Fitting an antibody to the strands of a DUF6916 domain

A protein surface built largely from β-strands poses a mixed chemical problem. Its nonpolar side chains offer area to bury, but they lie among polar side chains and backbone groups that need new partners if water is displaced. The target here, a DUF6916 domain-containing protein from Pseudomonadota, presented such a surface to an antibody Fv.

Target sequence: MLDPALFSRQLTWADALRFVDQQVVVYVPAASGVAEIPLMVHSVTESPAAPGTHQFAISFQGPPNGPMAQGTYRLRHPELGDFAVFMTPMAQKADGFLYEACFSHVV

Starting antibody: VH: EVQLVESGAEVKKPGSSVKVSCKASGYTFSEYAHHWVRQAPGQGLEWMGGIILLLRQIYYAQKFQGRVTITADESTSTAYMELSSLRSEDTAVYYCARSSPEFADVFDVWGQGTTVTVSS VL: QSALTQPASVSGSLGQSVTISCTGTSSDGERIKYVSWYQQHPGKAPNLMIYETTRASGVSNRFSGSKSGNTASLTISGLQAEDEADYYCSSLAPGFNIVFGGGTKLTVL

A model of the two together, with the target as the first chain:
Amino acid sequence: MLDPALFSRQLTWADALRFVDQQVVVYVPAASGVAEIPLMVHSVTESPAAPGTHQFAISFQGPPNGPMAQGTYRLRHPELGDFAVFMTPMAQKADGFLYEACFSHVV
Amino acid sequence: EVQLVESGAEVKKPGSSVKVSCKASGYTFSEYAHHWVRQAPGQGLEWMGGIILLLRQIYYAQKFQGRVTITADESTSTAYMELSSLRSEDTAVYYCARSSPEFADVFDVWGQGTTVTVSS
Amino acid sequence: QSALTQPASVSGSLGQSVTISCTGTSSDGERIKYVSWYQQHPGKAPNLMIYETTRASGVSNRFSGSKSGNTASLTISGLQAEDEADYYCSSLAPGFNIVFGGGTKLTVL
């Protein structure tokens, strides 16, 4: 379904820092083709990790129509281009839904 | 047929390490996530961590950070879990399980389990 | 951070129905909760029964899943002797943390 080339592209901590204050677009399959879901980056957070690993998370605020189901999607960053990102709906808020993408690499 | 086959039972001394293997067959290994779940005698299920090869992501439960290492070998379709600094409370059955990319936390196929006994 | 609470045991007679609950903590009140259910017979690996409200392939229609608010429920109708087992719910918590409930032992009387 997703382009295999997207999976070879790793979203690094350096990339994640460029998500701060950005809007991204996620592409979700729909009956009429592909829906474009705008997401505002809510937070970029580094976590303590075991030696030799690097963990961080990006959270996103999305529109009130949803939620976008848990899954791996094509995400477009306005400067960095496209990534394959596993995303999970985390909360329903009055003004929309909050999503999380977690990353854990061996360094 | 879709199948996960784990390595055989282990008896270990406190302070040592154990490495359990999980060989997959019947599906494209790299398209699924592989997880490790343990169950101490008479106790419930406890997720330890998982690897999503397609995204090159490895996740660990906080409880096991620093003691567990999860790896995979695509050429042999085998996932591995190594638990170090073993203690008696690590005595358990260790299961491997897979999940699809659509439902990464839903384990649709399980290995038979590997009994690890840590005795002094 | 999130915990899933199940009753330690439930029982029912052959042919009756039982419901096993799985409740998240109050800190999960605003969360969208994907819950799955597993059956485990003694000495065997767990077996996926329900994910969300969908039955896994090959699972009898006597098993159904539902959710309301912060509680998911597994209902088993027409109880049979082979339904006697341990049942676990599971969900994904923040930080890609997969959590199991403590398990419920079902006794068929």
């Amino acid at each position: 379904m997703l382009d295999p080339a997207l999976f070879s592209r790793q979203l690094t901590w350096a990339d994640a820092l460029r998500f701060v204050d950005q809007q991204v677009v996620v592409y979700v399959p729909a009956a009429s083709g592909v829906a474009e879901i705008p997401l505002m980056v809510h937070s970029v957070t580094e976590s303590p990790a075991a030696p030799g690993t690097h963990q961080f998370a990006i959270s996103f605020q999305g529109p009130p129509n949803g939620p976008m189901a848990q899954g791996t999607y094509r995400l477009r960053h306005p400067e960095l281009g496209d990534f394959a990102v596993f995303m999970t709906p985390m909360a329903q808020k009055a003004d929309g839904f909050l999503y999380e993408a977690c990353f854990s690499h061996v360094v | 047929e879709v199948q996960l086959v784990e390595s055989g039972a282990e008896v270990k001394k406190p302070g040592s390490s154990v490495k359990v293997s999980c060989k997959a067959s019947g599906y494209t290994f790299s398209e699924y996530a592989h997880h490790w779940v343990r169950q101490a005698p008479g106790q419930g299920l406890e997720w330890m961590g998982g690897i999503i090869l397609l995204l090159r992501q490895i996740y660990y439960a906080q409880k096991f950070q620093g003691r567990v290492t999860i790896t995979a070998d695509e050429s042999t379709s085998t996932a591995y879990m190594e638990l170090s600094s073993l203690r008696s409370e690590d005595t358990a059955v260790y299961y491997c399980a897979r999940s699809s990319p659509e439902f990464a936390d839903v384990f649709d196929v399980w290995g038979q389990g590997t009994t690890v006994t840590v005795s002094s | 951070q999130s915990a899933l609470t199940q009753p330690a045991s439930v029982s029912g007679s052959l042919g009756q129905s039982v419901t096993i609950s799985c409740t998240g903590t109050s800190s999960d009140g605003e969360r969208i909760k994907y819950v799955s259910w597993y059956q485990q017979h003694p000495g065997k690996a767990p077996n996926l029964m329900i994910y969300e409200t969908t039955r896994a392939s090959g699972v009898s229609n006597r098993f159904s899943g539902s959710k309301s608010g912060n509680t998911a429920s597994l209902t088993i109708s027409g109880l049979q002797a082979e339904d006697e087992a341990d049942y676990y719910c599971s969900s994904l918590a923040p930080g890609f943390n997969i959590v199991f409930g403590g398990g419920t032992k079902l006794t068929v009387l």

All structures and all shifts in binding were computed, and none was measured. Antibody residues are marked HC or LC for the heavy or light chain, and unmarked residues belong to the target. Numbering runs sequentially along each chain.

In the starting model, CDR-H2 lay along the target strand from Cys102 to Val106 and reached Phe7 in a helix. CDR-H3 met Gln70 and Phe86, while the light chain covered much of the stretch from Phe86 to Gln92. Each round altered the best design so far, called the reference, and was judged against it.

Round 1 made the change LC Glu30→Gln in CDR-L1, which, according to the prediction, left the antibody about as good at holding the target. Both residues formed a backbone-to-backbone hydrogen bond with Gln92. Such a bond does not require a charged side chain, which probably explains the tolerance. The starting design remained the reference.

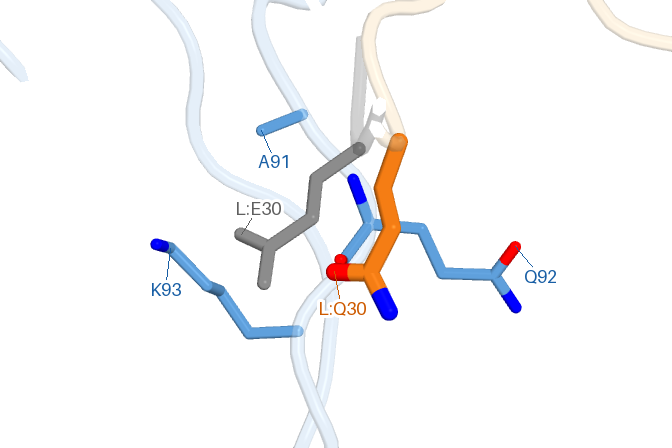
LC Glu30→Gln beside target Ala91, Gln92 and Lys93, with the old side chain gray, the new one orange and the target residues blue. Here and below, any dashes link polar atoms that lie close in one sampled model; a bond that most other predictions lack is treated as absent in the text.

After HC Ala104→Leu in round 2, the predicted affinity was much higher. This CDR-H3 position rested against Phe86 before and after, but leucine offers more hydrocarbon and probably covered the aromatic ring more fully. Contacts in and near CDR-H2 also shifted: HC Tyr59 gained a hydrogen bond to the Phe103 backbone, HC Tyr60 reached Ala50, and HC Gln57 lost its bond to the Ser104 backbone. The variant became the reference.

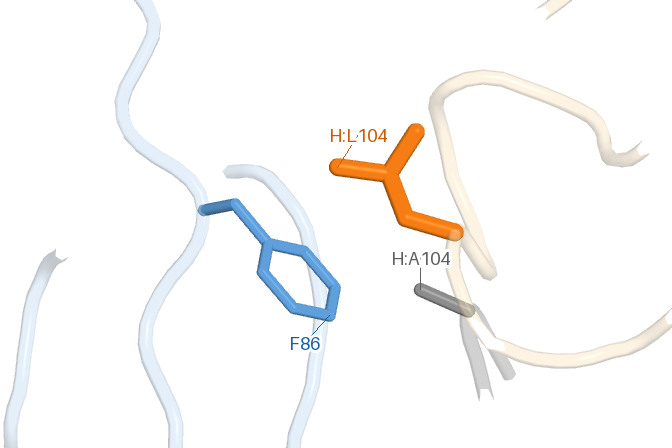
HC Ala104→Leu beside target Phe86.

Round 3 tested LC Leu92→Lys in CDR-L3. Relative to the reference, the computed affinity was greatly lowered. Leucine had lain against Phe86 and Thr88, and lysine kept those contacts while adding a salt bridge to Glu100. The ion pair apparently did not repay the cost of stripping water from a charge beside an aromatic ring, and leucine was retained.

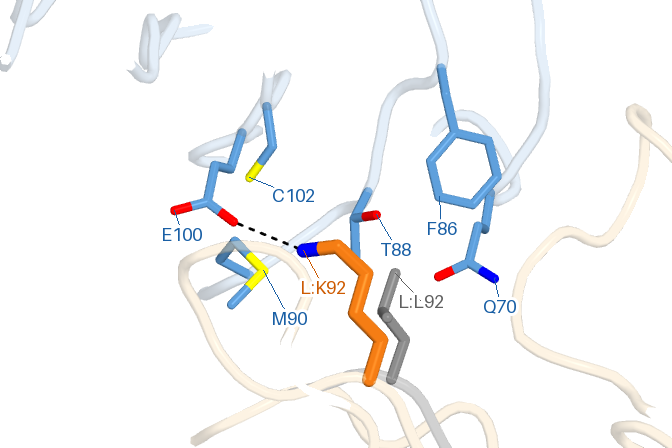
LC Leu92→Lys among target Gln70, Phe86, Thr88, Met90, Glu100 and Cys102.

The round 4 variant, LC Leu92→Arg, was predicted to bind far worse. Arginine paired with Glu100 and hydrogen-bonded to Thr88, but gave up the packing against Phe86. Two different cations had now formed a salt bridge and still been discarded, suggesting that nonpolar bulk mattered more here than a complementary charge.

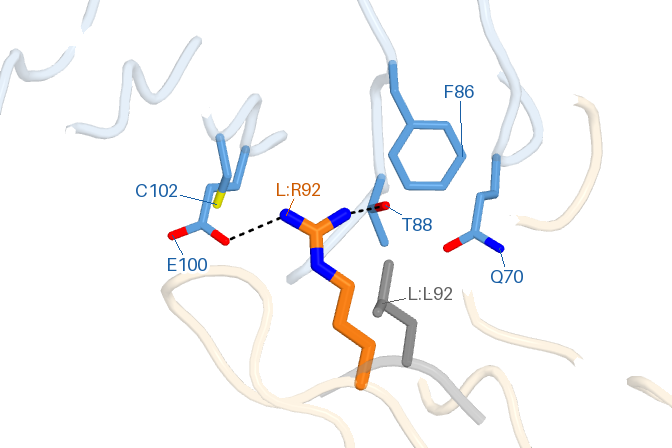
LC Leu92→Arg among target Gln70, Phe86, Thr88, Glu100 and Cys102.

According to the prediction, LC Phe96→Ala in round 5 made the antibody much worse at holding the target. The CDR-L3 phenyl ring had covered Phe86 and Cys102, spanning separate strands. The alanine variant could not be placed reliably on the target, so its contacts were unknown, although loss of that nonpolar cover was a plausible cause. Phenylalanine stayed.

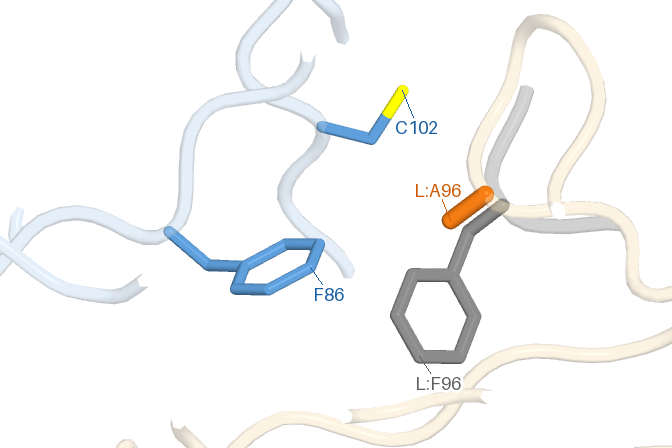
LC Phe96→Ala beside target Phe86 and Cys102.

After HC Gln57→His and HC Tyr59→Gln were made together in round 6, the modelled affinity was much lower. In CDR-H2, tyrosine had lain along Cys102, Phe103 and Ser104 and hydrogen-bonded to that strand's backbone, whereas its replacement only grazed the surface. HC His57 took over similar packing and a bond to the Cys102 backbone, in place of the old glutamine's contacts with Ser104 and His105. This round alone could not divide the loss between the changes, and neither was kept.

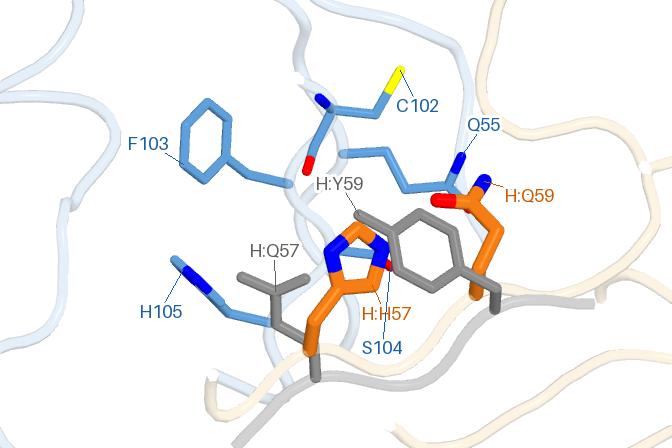
HC Gln57→His and HC Tyr59→Gln beside target Gln55 and Cys102 through His105.

Round 7 tested HC Arg56→Gly in CDR-H2. The expected affinity was neither clearly raised nor lowered. Removing the side chain ended its contact with Gln10, but the main-chain hydrogen bond to Val106 survived, and new bonds appeared from HC Tyr59 to Ser104 and from HC Glu102 to Thr72. The arginine side chain seemed dispensable, though with no gain the reference stood.

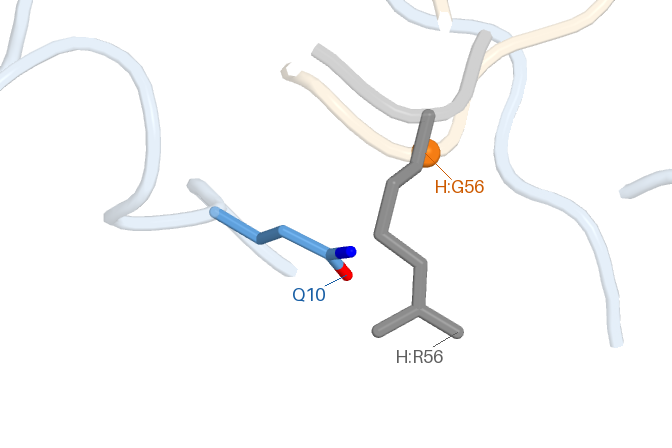
HC Arg56→Gly beside target Gln10.

The variant carrying HC Tyr59→Val, in round 8, was computed to bind far worse. Valine merely brushed Ser104, losing the tyrosine's broad packing and its hydrogen bonds to the Cys102 and Phe103 backbone. A short branched side chain has neither the ring's reach nor its hydroxyl group. The change was rejected, and it suggested that losing tyrosine could also account for much of round 6.

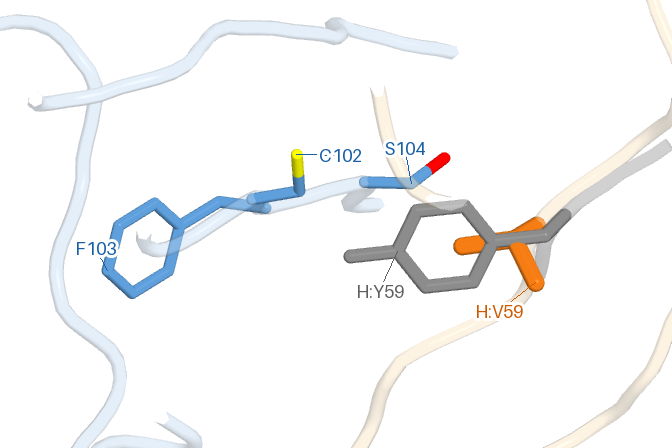
HC Tyr59→Val beside target Cys102, Phe103 and Ser104.

In round 9, the prediction was that HC Gln57→Asn made the antibody no better or worse at holding the target. The shorter amide still lay against Ser104 and now hydrogen-bonded to His105, while HC Tyr59 lost its bond to Phe103. These small exchanges may have cancelled, and glutamine was kept.

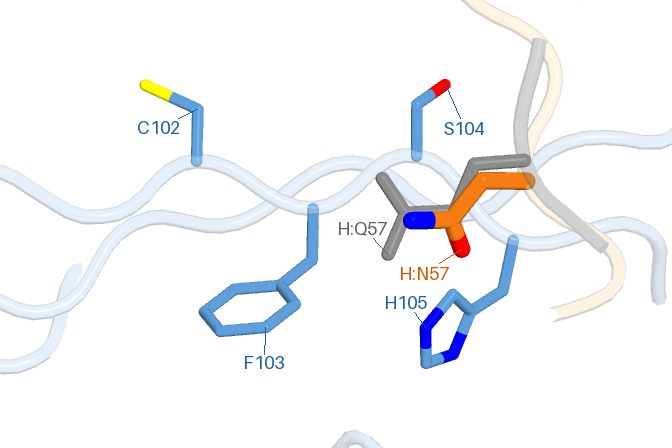
HC Gln57→Asn beside target Cys102 through His105.

After round 10 combined HC Leu104→Val with LC Lys33→Ala, the predicted affinity was lower. Valine still touched Phe86, though with a smaller side chain. In CDR-L1, alanine lost the lysine's contact with Pro89, and neighbouring LC Tyr34 also left that proline. Thinner cover at either site could have been responsible, and the pair was dropped.

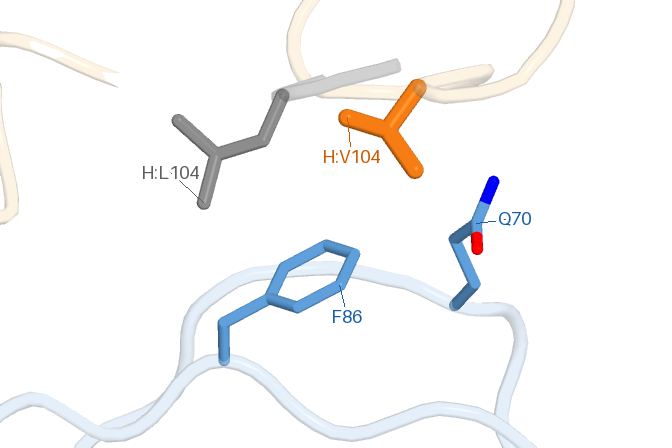
HC Leu104→Val beside target Gln70 and Phe86.

Round 11 paired HC Leu54→Trp with HC Asp105→Ser. Relative to the reference, the computed affinity was sharply lowered. Tryptophan in CDR-H2 met Phe7 as leucine had, but nearby HC Ile58 lost its backbone pairing with Ser104. Serine in CDR-H3 gave up the aspartate's hydrogen bond to Gln70, although the HC Leu104 backbone gained one. Crowding by the indole and loss of the carboxylate were both possible causes, and neither change was adopted.

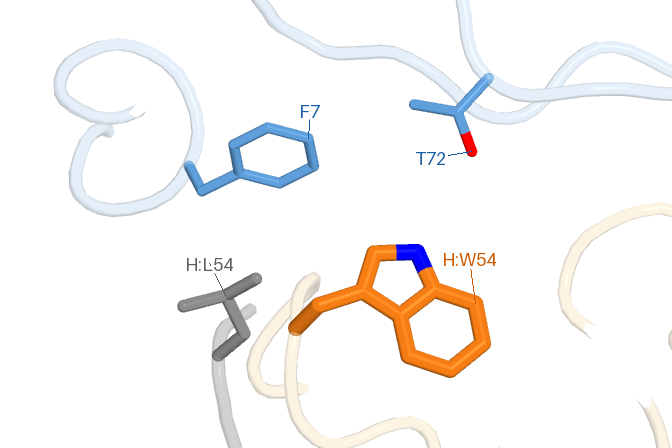
HC Leu54→Trp beside target Phe7 and Thr72.

Round 12 returned to LC Glu30→Gln, now in the presence of HC Leu104, and the variant was predicted to bind about the same. In this reference the glutamate leaned on Gln92, whereas glutamine only skimmed Met90 and Ala91. The charge thus appeared unimportant in both backgrounds, and the reference was unchanged.

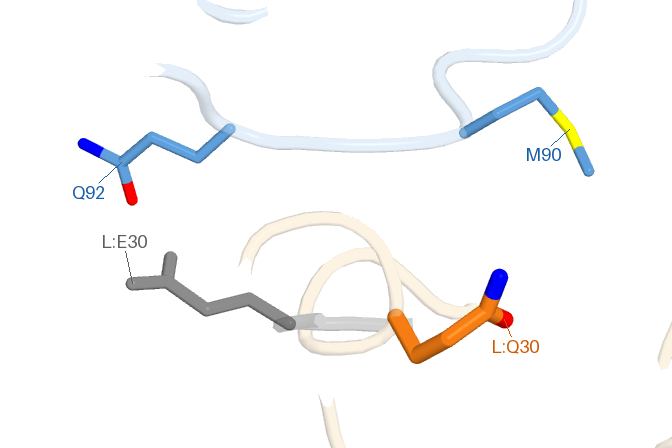
LC Glu30→Gln beside target Met90 and Gln92.

According to the calculation, LC Arg31→Asn in round 13 left the hold on the target much as it was. This CDR-L1 arginine had made only glancing contact with Met90, and asparagine made no lasting contact at all. There was probably little to lose, and the change was not carried forward.

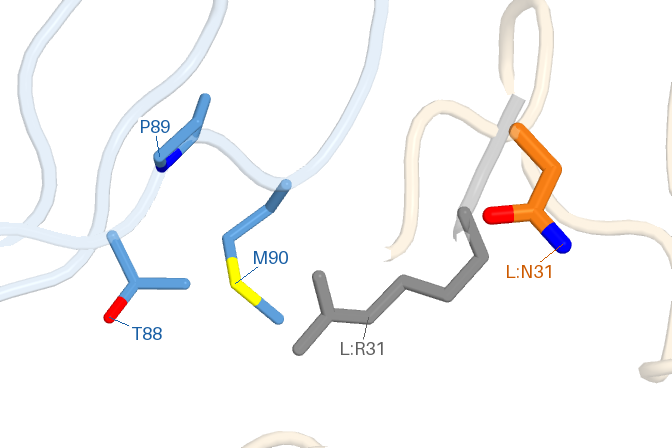
LC Arg31→Asn near target Thr88, Pro89 and Met90.

After HC Phe103→Thr in round 14, the modelled affinity was higher. Neither residue at this CDR-H3 position touched the target consistently, and the only added contact was between LC Ile32 and Pro67. Direct contacts therefore did not explain the gain, though an effect on loop shape was possible. This variant became the reference.

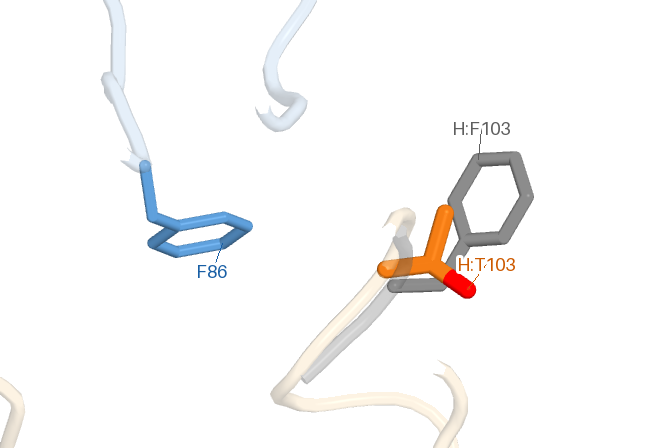
HC Phe103→Thr near target Phe86.

Round 15 tested LC Ile32→Leu in CDR-L1. The predicted affinity stayed level with the reference. Leucine preserved the packing against Pro67, Pro89 and Phe97 and the backbone bond to Met90, and it also reached Ala91. This nonpolar patch seemed to accept either isomer, and isoleucine remained.

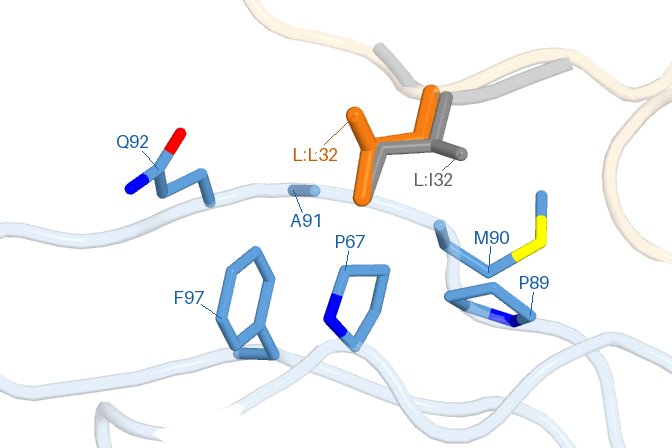
LC Ile32→Leu among target Pro67, Pro89 through Gln92, and Phe97.

The round 16 variant, with HC Pro101→Leu and HC Leu104→Ser, was expected to bind far worse. The proline's backbone had hydrogen-bonded to Thr72, whereas the leucine replacing it only brushed Thr72 and Phe86. Serine still met Phe86, but offered the ring a small polar group. A looser CDR-H3, poorer nonpolar cover or both could explain the loss, and the variant was set aside.

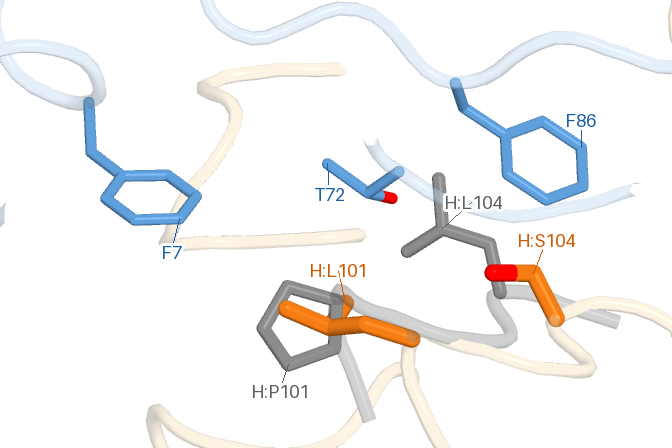
HC Pro101→Leu and HC Leu104→Ser near target Phe7, Thr72 and Phe86.

In the prediction for round 17, HC Arg56→Glu made the antibody neither better nor worse at holding the target. Glutamate kept the contact with Gln10 and traded a hydrogen bond to the Ser8 backbone for a main-chain bond to Val106. Tolerance of both charge reversal and glycine implied that this position asked little of its side chain. Arginine stayed.

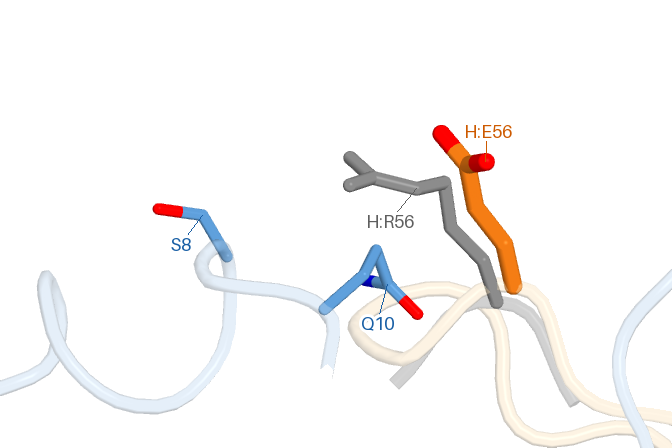
HC Arg56→Glu beside target Ser8 and Gln10.

After HC Glu102→Asp and LC Ala93→Leu in round 18, the computed affinity was higher. Both acids in CDR-H3 made only light contact around Gly71, Thr72 and Phe86. In CDR-L3, leucine just reached Met90, where alanine had had no stable contact. Elsewhere, LC Ile32 exchanged packing on Pro67 for Met90, HC Tyr59 met Gln55, and HC Gln65 met Ala50. The gain may have come from these scattered adjustments and could not be assigned to either change. Both were kept.

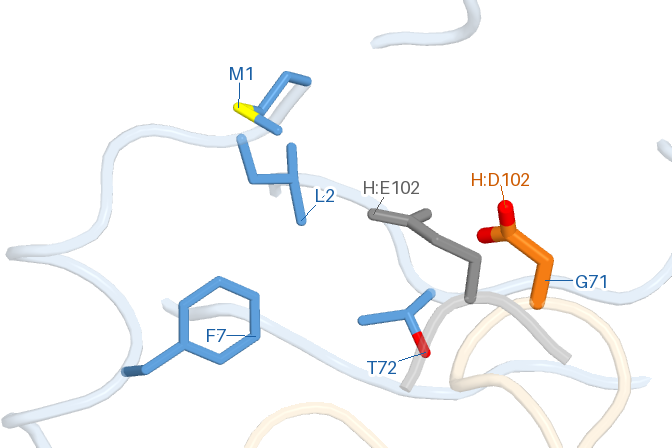
HC Glu102→Asp near target Met1, Leu2, Phe7, Gly71 and Thr72.

The round 18 design was the best overall, carrying HC Glu102→Asp, HC Phe103→Thr, HC Ala104→Leu and LC Ala93→Leu. It was predicted to bind far better than the starting antibody, and its interface was modelled with confidence.

Final antibody: VH: EVQLVESGAEVKKPGSSVKVSCKASGYTFSEYAHHWVRQAPGQGLEWMGGIILLLRQIYYAQKFQGRVTITADESTSTAYMELSSLRSEDTAVYYCARSSPDTLDVFDVWGQGTTVTVSS VL: QSALTQPASVSGSLGQSVTISCTGTSSDGERIKYVSWYQQHPGKAPNLMIYETTRASGVSNRFSGSKSGNTASLTISGLQAEDEADYYCSSLLPGFNIVFGGGTKLTVL

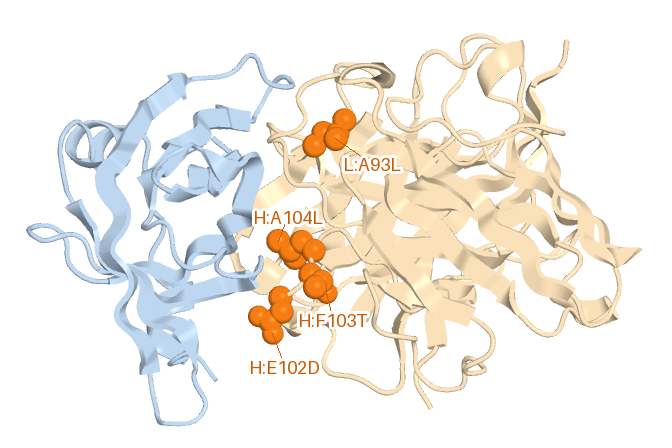
The final complex, with the target pale blue, the antibody pale orange and the side chains that differ from the start shown as orange spheres.

The predictions favored, above all, nonpolar cover around the target's Phe86, supplied by HC Leu104, LC Leu92 and LC Phe96. Along the strand from Cys102 to Val106 they favored HC Tyr59, with a ring for packing and a hydroxyl for hydrogen bonding, beside the backbone pairing of HC Ile58. Either isoleucine or leucine served at LC position 32. Threonine was preferred to phenylalanine at HC position 103 despite making no lasting contact, and HC Asp102 and LC Leu93 were favored as a pair. HC Leu54, HC Pro101, HC Asp105 and LC Lys33 were replaced only in unfavorable double changes, so keeping them was prudent but not shown to be necessary.

The computed affinity was largely indifferent to the changes tried at LC positions 30 and 31 and HC position 56, and to a shorter amide at HC position 57. What the predictions argued against was shrinking the side chains around Phe86, removing the tyrosine from HC position 59, or placing a cation at LC position 92, even when it formed a salt bridge with the target's Glu100.